# A nanobody on the strands and terminal loops of Pelotomaculum ACR

The surface this nanobody covers on ACR, from Pelotomaculum, is made of several strands and neighbouring loops, including both ends of the chain. It mixes hydrophobic side chains with charged ones and offers an exposed stretch of backbone.

Target sequence, possibly one domain of the protein: MQLMNITNGAVLAEVIRVAGDFKTRLKGLIGRTGLKDDEALIIQPCSSVHTCFMSFTIDVVFLSSELYILRTMEHMRPYRFSPIIAGSRMVVELPAGRLAATSTGVGHQLKLLVKEAL

Starting nanobody: QVQLVESGGGSVQAGGSLRLSCAASGVTNSIFLWGWFRQAPGKQREFVAAILLIVNLPYYADSVKGRFTITRDNAKNTMYLQMDSLKPEDTAVYYCNANVVEDGVVRTKYWGQGTQVTVSS

Folding the sequences together gives this model.
């Protein structure tokens, strides 16, 4: 399964993690120096996020119900809070610098692709 | 952990309609992406349609957009594929598929046994 920017064709991640709450998110991140280069973390519910108790920076993407990017936060540092993003139904956390490296920004659309043959 | 059973296949003339059903049982709340693939004789299995359950967002292959509609009924743990304006090219075995979250990762796939759809000229 891939997370893809279908506006420009870039692949953002190939390993999809899902967290339903802060405890599950933190449990998967303890002791790490970052998300792996091919990882994305999807968070529910999501109109805002925070980075308390993290030890590394991330890129954050706020998405509508059709997976249009409403807001980005690049290189979001530990111990920060986002504003509440109106219309956000899903949030994706990516390795810091991934948005810049893929030219991914507000107004782009993402898609989850199922790889059958592989 | 998840079992999928397809039904509703059959034979129709071109321009006709069919409705496929996929009933899910087991740990159904772990389903992240739930959908349909198809395989025609001598061809590889191809994506048809799916629902991303977190936001209830349907996806369609370009070849079926506007003709097929995917929906679900949470109370029945059942997903449907309404297939309208059927063409001979839609002839295939249709497989229900679920991508599930296990240990926080979307990794495991489950497949139904398939249902035959035949569209004659």
């Amino acid at each position: 399964m891939q997370l893809m920017n279908i506006t420009n064709g870039a692949v953002l991640a190939e390993v999809i993690r899902v967290a339903g709450d802060f405890k599950t998110r933190l449990k998967g991140l303890i002791g790490r120096t970052g998300l792996k280069d091919d990882e994305a973390l999807i968070i529910q519910p999501c109109s805002s996020v925070h980075t308390c108790f993290m030890s590394f920076t991330i890129d954050v993407v706020f998405l509508s119900s059709e997976l249009y990017i409403l807001r980005t936060m690049e290189h979001m540092r530990p111990y920060r809070f986002s504003p509440i993003i109106a219309g956000s139904r899903m949030v994706v956390e990516l390795p810091a610098g991934r948005l810049a490296a893929t030219s991914t920004g507000v107004g782009h659309q993402l898609k989850l692709l199922v790889k059958e043959a592989l | 952990q998840v079992q999928l059973v397809e039904s509703g296949g059959g034979s129709v003339q071109a321009g006709g309609s069919l409705r496929l059903s996929c009933a899910a049982s087991g740990v159904t709340n772990s389903i992240f992406l739930w959908g349909w693939f198809r395989q025609a004789p001598g061809k590889q299995r191809e994506f048809v349609a799916a629902i991303l359950l977190i936001v209830n967002l349907p996806y369609y292959a370009d070849s079926v957009k506007g003709r097929f509609t995917i929906t679900r009924d949470n109370a029945k743990n059942t997903m449907y594929l309404q297939m309208d304006s059927l063409k001979p090219e839609d002839t295939a075995v249709y497989y229900c598929n679920a991508n599930v979250v296990e240990d926080g990762v979307v990794r495991t796939k489950y497949w139904g046994q398939g249902t035959q759809v035949t569209v004659s000229s």

Residues are numbered sequentially along each chain, without an antibody numbering scheme. All structures and outcomes here come from computation, and none from experiment. Each round edits the best design so far, called the reference, and is compared with it.

## CDR2 and its neighbouring loops

Round 1 makes p.Leu57Lys in CDR2, where the leucine rests against target Glu66 and Leu67. Predicted affinity decreases sharply, and the edit is dropped. No reliable pose emerges, so the new contacts are unknown. A nearby glutamate is apparently not enough to make a long, positive side chain suit this position.

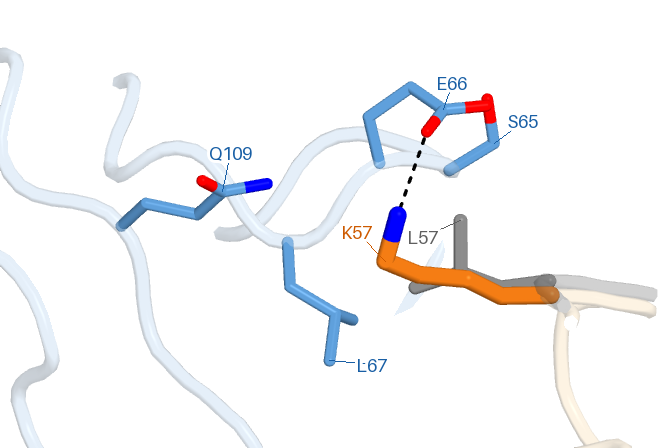
The site of p.Leu57Lys beside target Ser65, Glu66 and Leu67, with the old side chain gray, the new one orange and target residues blue. The close-ups each come from a single predicted structure, whose polar contacts are dashed; a bond that most other predictions lack is treated as absent in the text.

Round 2 combines p.Leu33Val/p.Tyr59Trp. Leu33 in CDR1 touches target Met1 and Val114, while Tyr59 in CDR2 lies against target Lys111 and hydrogen-bonds to the Leu112 backbone. The pair ranks better and becomes the reference. Val33 keeps only Met1, and Trp59 loses the hydrogen bond and just grazes Lys111, Leu112 and Val114. These sparser contacts do not explain the gain, and neither edit can be credited alone.

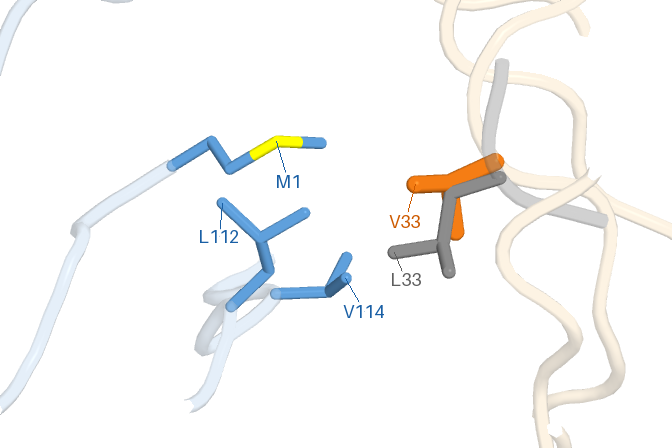
The p.Leu33Val edit with target Met1, Leu112 and Val114.

Round 3 tries p.Leu57Arg/p.Gly104Leu. Leu57 contacts target Glu66 and Leu67, and Gly104 in CDR3 makes a backbone-to-backbone hydrogen bond with target Val18. The result is a much poorer predicted binder and is set aside. Arg57 retains only Glu66, Leu104 keeps the hydrogen bond and reaches target Thr24, and binder Phe37 picks up target Lys115. The lysine result casts suspicion on the arginine, though the two edits are not separated.

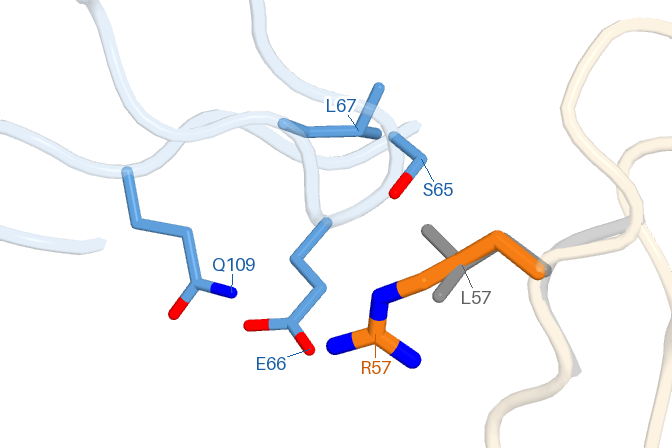
The p.Leu57Arg edit with target Ser65, Glu66 and Leu67.

## CDR3 and CDR1 around target Met1 and Val18

Round 4 introduces p.Gly104His alone, at the glycine bonded to the target Val18 backbone. Predicted affinity is essentially unchanged, so the reference stands. His104 preserves the bond and adds contact with target Thr24. A main-chain interaction can survive a change of side chain, and touching Thr24 seems to bring little.

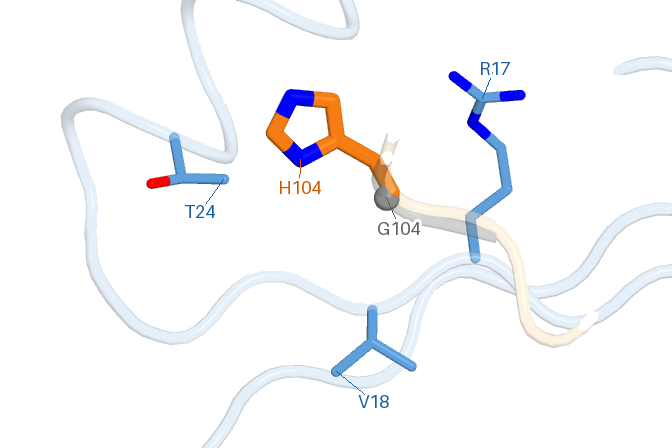
The p.Gly104His edit with target Arg17, Val18 and Thr24.

In round 5, p.Asn99Leu replaces a CDR3 asparagine that sits against target Met1. The design ranks far worse and is discarded. It has no dependable pose. Although leucine looks like a natural partner for methionine, the site may need the shape or polar amide of asparagine.

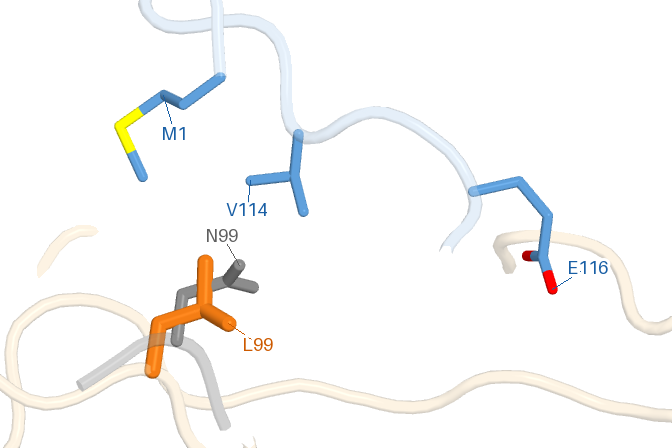
The site of p.Asn99Leu with target Met1, Val114 and Glu116.

Round 6 makes p.Phe32His in CDR1. In the reference, this phenylalanine contacts target Met1, Ile16, Val18, Ile42 and Leu112. Predicted affinity decreases steeply, and Phe32 stays. The variant cannot be placed on the target with confidence. Its smaller, more polar ring is probably a poor match for such a hydrophobic pocket.

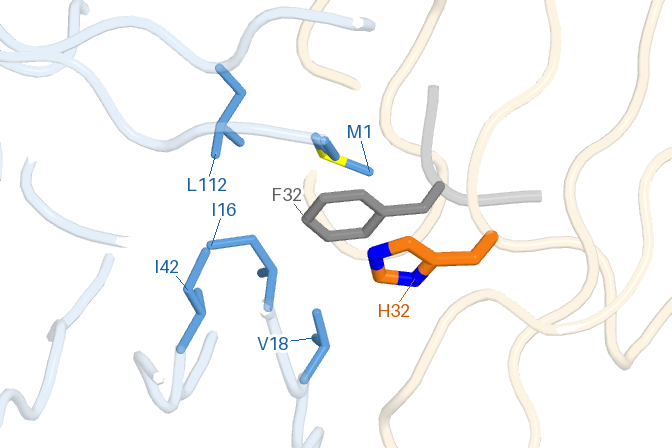
The site of p.Phe32His among target Met1, Ile16, Val18, Ile42 and Leu112.

## CDR2 over target Leu67 and Leu112

Round 7 pairs p.Leu52Met/p.Trp59Tyr. Leu52 spans target Leu67 and Leu112, and Trp59 lightly brushes Lys111, Leu112 and Val114. This is a poorer predicted binder, and neither edit is kept. Met52 trades Leu67 for Met90, while Tyr59 contacts Lys111 and Val114 and restores the hydrogen bond to Leu112. Binder Val33 also reaches Val114. Losing Leu67 may matter, but so may losing the tryptophan.

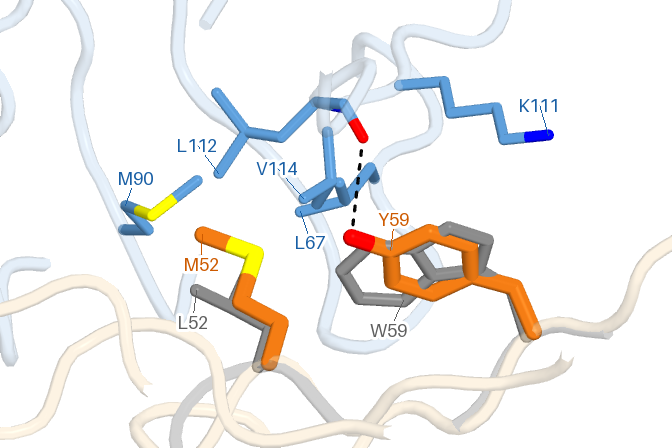
The p.Leu52Met/p.Trp59Tyr edits with target Leu67, Met90, Lys111, Leu112 and Val114.

Round 8, p.Leu52Phe/p.Leu57Gln, changes two leucines that share target Leu67, with Leu52 also touching Leu112 and Leu57 touching Glu66. It ranks far worse and is abandoned. No trustworthy pose is found. The ring could crowd position 52, the glutamine could fit badly at 57, or both.

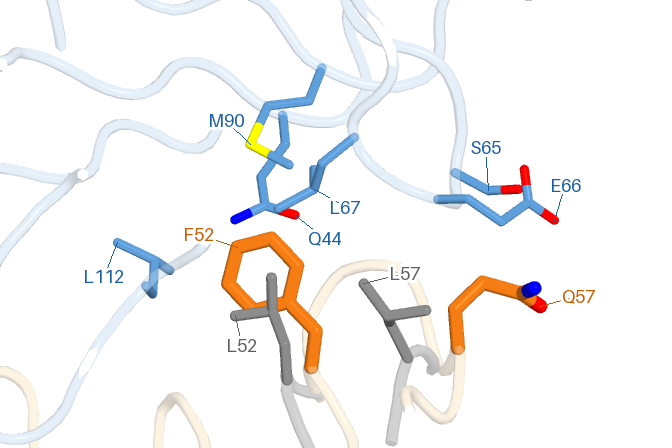
The sites of p.Leu52Phe/p.Leu57Gln with target Glu66, Leu67, Met90 and Leu112.

Round 9 tests p.Leu52Ile, exchanging the leucine on target Leu67 and Leu112 for its isomer. Predicted affinity decreases, leaving the reference in place. Ile52 holds Leu112 but loses Leu67, and a new contact between binder Val33 and target Val114 does not compensate. Branching closer to the backbone probably prevents the side chain from spanning both target leucines.

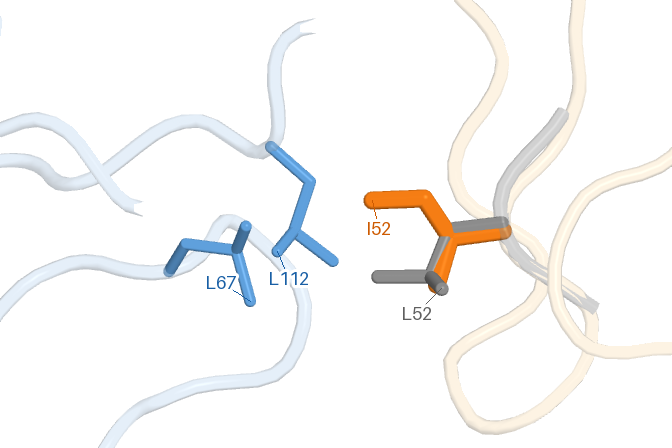
The p.Leu52Ile edit with target Leu67 and Leu112.

Round 10 applies p.Leu57Asn to the leucine beside target Glu66 and Leu67. The design ranks about level with the reference and is not adopted. Asn57 touches only Glu66, while binder Phe37 gains target Lys115 and binder Val55 gains target Met90. Position 57 thus tolerates polarity, and its contact with Leu67 appears dispensable. Length may matter more, since asparagine is close to leucine in size whereas lysine, arginine and glutamine all reach farther.

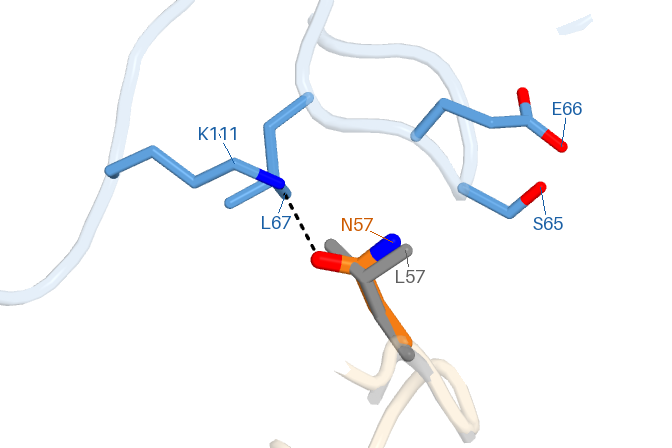
The p.Leu57Asn edit with target Ser65, Glu66, Leu67 and Lys111.

## CDR3 and CDR2 across the central surface

Round 11 uses p.Asn99Gly to remove the side chain that meets target Met1. The variant is a poorer predicted binder and goes no further. Gly99 has no stable contact, binder Phe32 loses Met1, and binder Lys109 loses its hydrogen bond to the target Lys115 backbone. Together with the leucine result, this suggests that Asn99 helps organise its neighbours.

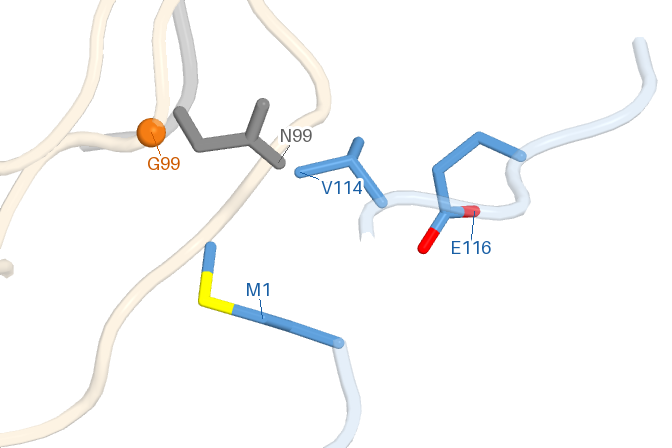
The p.Asn99Gly edit with target Met1, Val114 and Glu116.

Round 12 makes p.Leu52Gly at the residue bridging target Leu67 and Leu112. It ranks worse, so the leucine remains. Gly52 makes no lasting contact, and binder Leu57 also slips off Leu67. Leu52 probably both fills this hydrophobic patch and supports the adjacent part of CDR2.

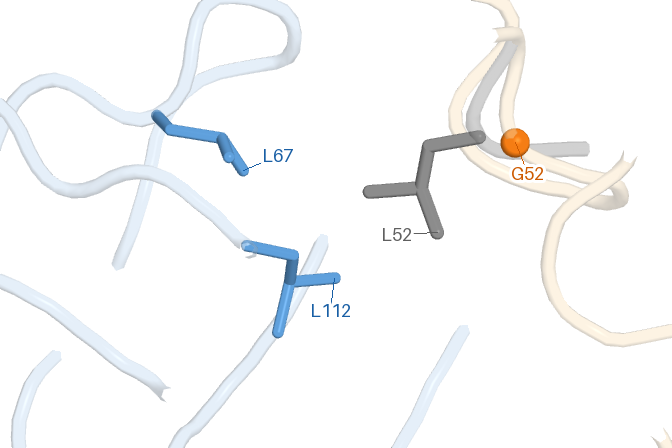
The p.Leu52Gly edit with target Leu67 and Leu112.

In round 13, p.Gly104Ser alters the glycine paired with the target Val18 backbone. Predicted affinity holds roughly steady, and the reference is retained. Ser104 keeps the hydrogen bond, and binder Phe37 adds target Lys115. As with histidine, the backbone seems to do the work here.

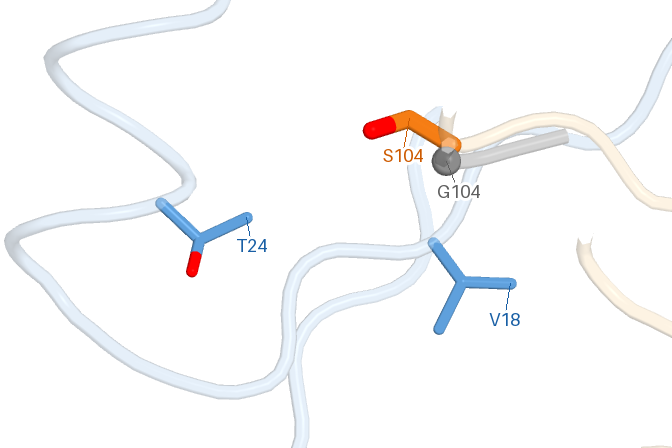
The p.Gly104Ser edit with target Val18 and Thr24.

Round 14 introduces p.Asn97Asp at the base of CDR3, where the asparagine only skims target Val114. Predicted affinity increases, and this design becomes the reference. Asp97 is just as lightly engaged, but in the framework Phe37 gains target Lys115 and Phe47 gains target Val114. The added charge may shift how the framework sits, though this is uncertain: no new salt bridge appears, and the Phe37 contact also occurs in designs that do not improve.

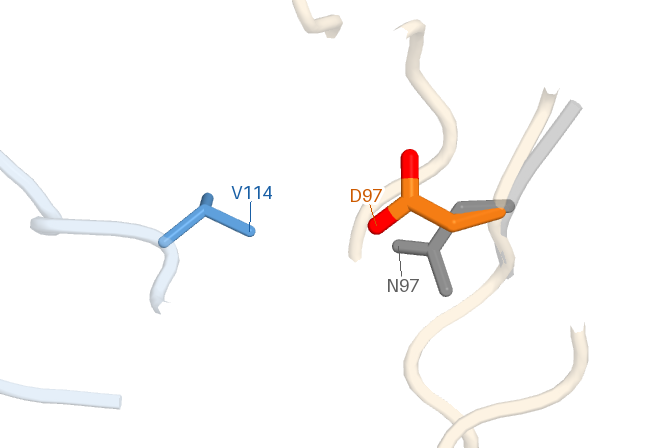
The p.Asn97Asp edit with target Val114.

## The CDR2 tip at target Gln44 and Met90

Round 15 makes p.Ile54Phe, replacing an isoleucine that lies on target Gln44 and Met90. The design is a better predicted binder and takes over as the reference. Phe54 keeps both contacts and adds Pro45 and Arg89, and binder Val55 also gains Arg89. A broad, flat ring probably covers this patch more fully, as proline rings and arginine side chains are both good partners for aromatics.

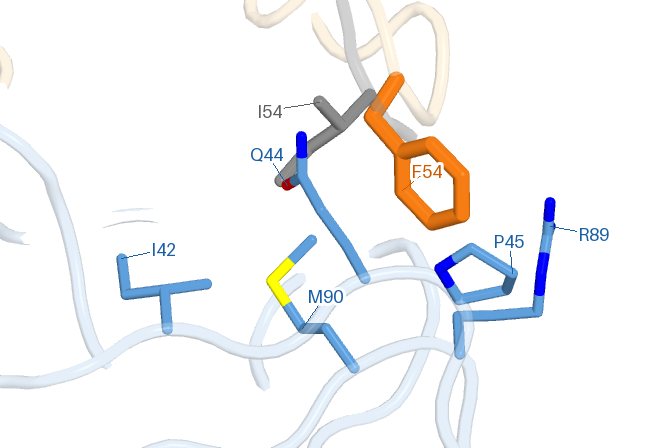
The p.Ile54Phe edit with target Gln44, Pro45, Arg89 and Met90.

Round 16 combines p.Phe54Met/p.Val105Ile. Phe54 covers target Gln44, Pro45, Arg89 and Met90, and Val105 in CDR3 leans on target Arg17. The combination ranks worse and is not carried forward. Met54 gains Ile42 and Ile43 but loses Arg89, Ile105 stays on Arg17, and binder Leu52 adds Met90. Giving up a rigid ring for a flexible chain is a plausible cause, although the edit at 105 may contribute.

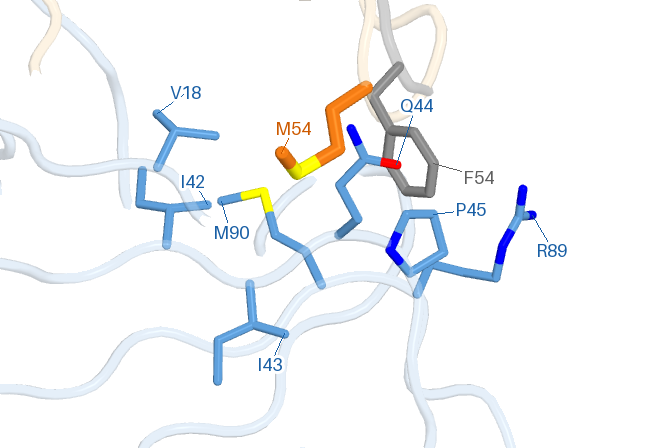
The p.Phe54Met edit with target Ile42, Ile43, Gln44, Pro45, Arg89 and Met90.

## The assembled interface

The best design overall comes from round 15 and carries p.Leu33Val/p.Ile54Phe/p.Tyr59Trp/p.Asn97Asp. It ranks far better than the starting nanobody, and its interface is predicted with confidence.

Final sequence: QVQLVESGGGSVQAGGSLRLSCAASGVTNSIFVWGWFRQAPGKQREFVAAILLFVNLPWYADSVKGRFTITRDNAKNTMYLQMDSLKPEDTAVYYCDANVVEDGVVRTKYWGQGTQVTVSS

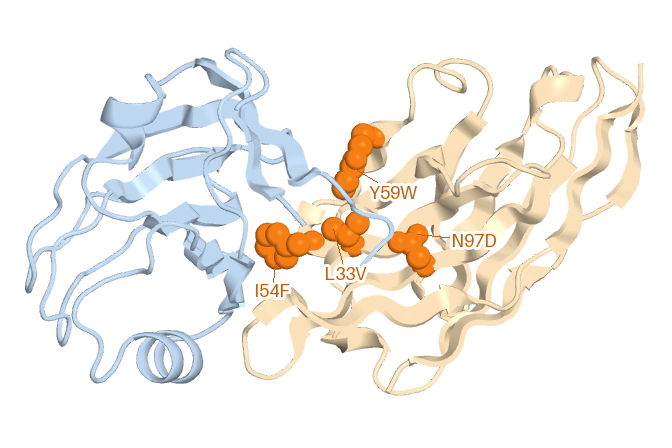
The whole final complex, with the target pale blue, the binder pale orange and side chains that differ from the start as orange spheres.

## What the target asks of a binder

The predictions favor a hydrophobic centre with closely fitted side chains: binder Phe32 on target Met1, Val18 and Leu112, and binder Leu52 across target Leu67 and Leu112. Asn99 is preferred beside target Met1, as is phenylalanine at binder position 54 over target Gln44, Pro45, Arg89 and Met90. They also favor Asp97 and, as a pair, Val33 with Trp59, for reasons the contacts leave unclear.

In the model, the backbones of binder residues 104 and 106 pair with target Val18 and Ile16, and position 104 accepts glycine, serine or histidine. Binder Phe37, Arg45, Phe47, Lys109 and Trp111 hold the target's tail from Val114 to Leu118, though none is varied here. Position 57 takes a compact side chain, either leucine or asparagine.

The predictions argue against histidine at 32, leucine or glycine at 99, and isoleucine or glycine at 52. They also argue against lysine at 57, and probably other long polar side chains there. Methionine or phenylalanine at 52 and methionine at 54 are suspect, but appear only in paired edits.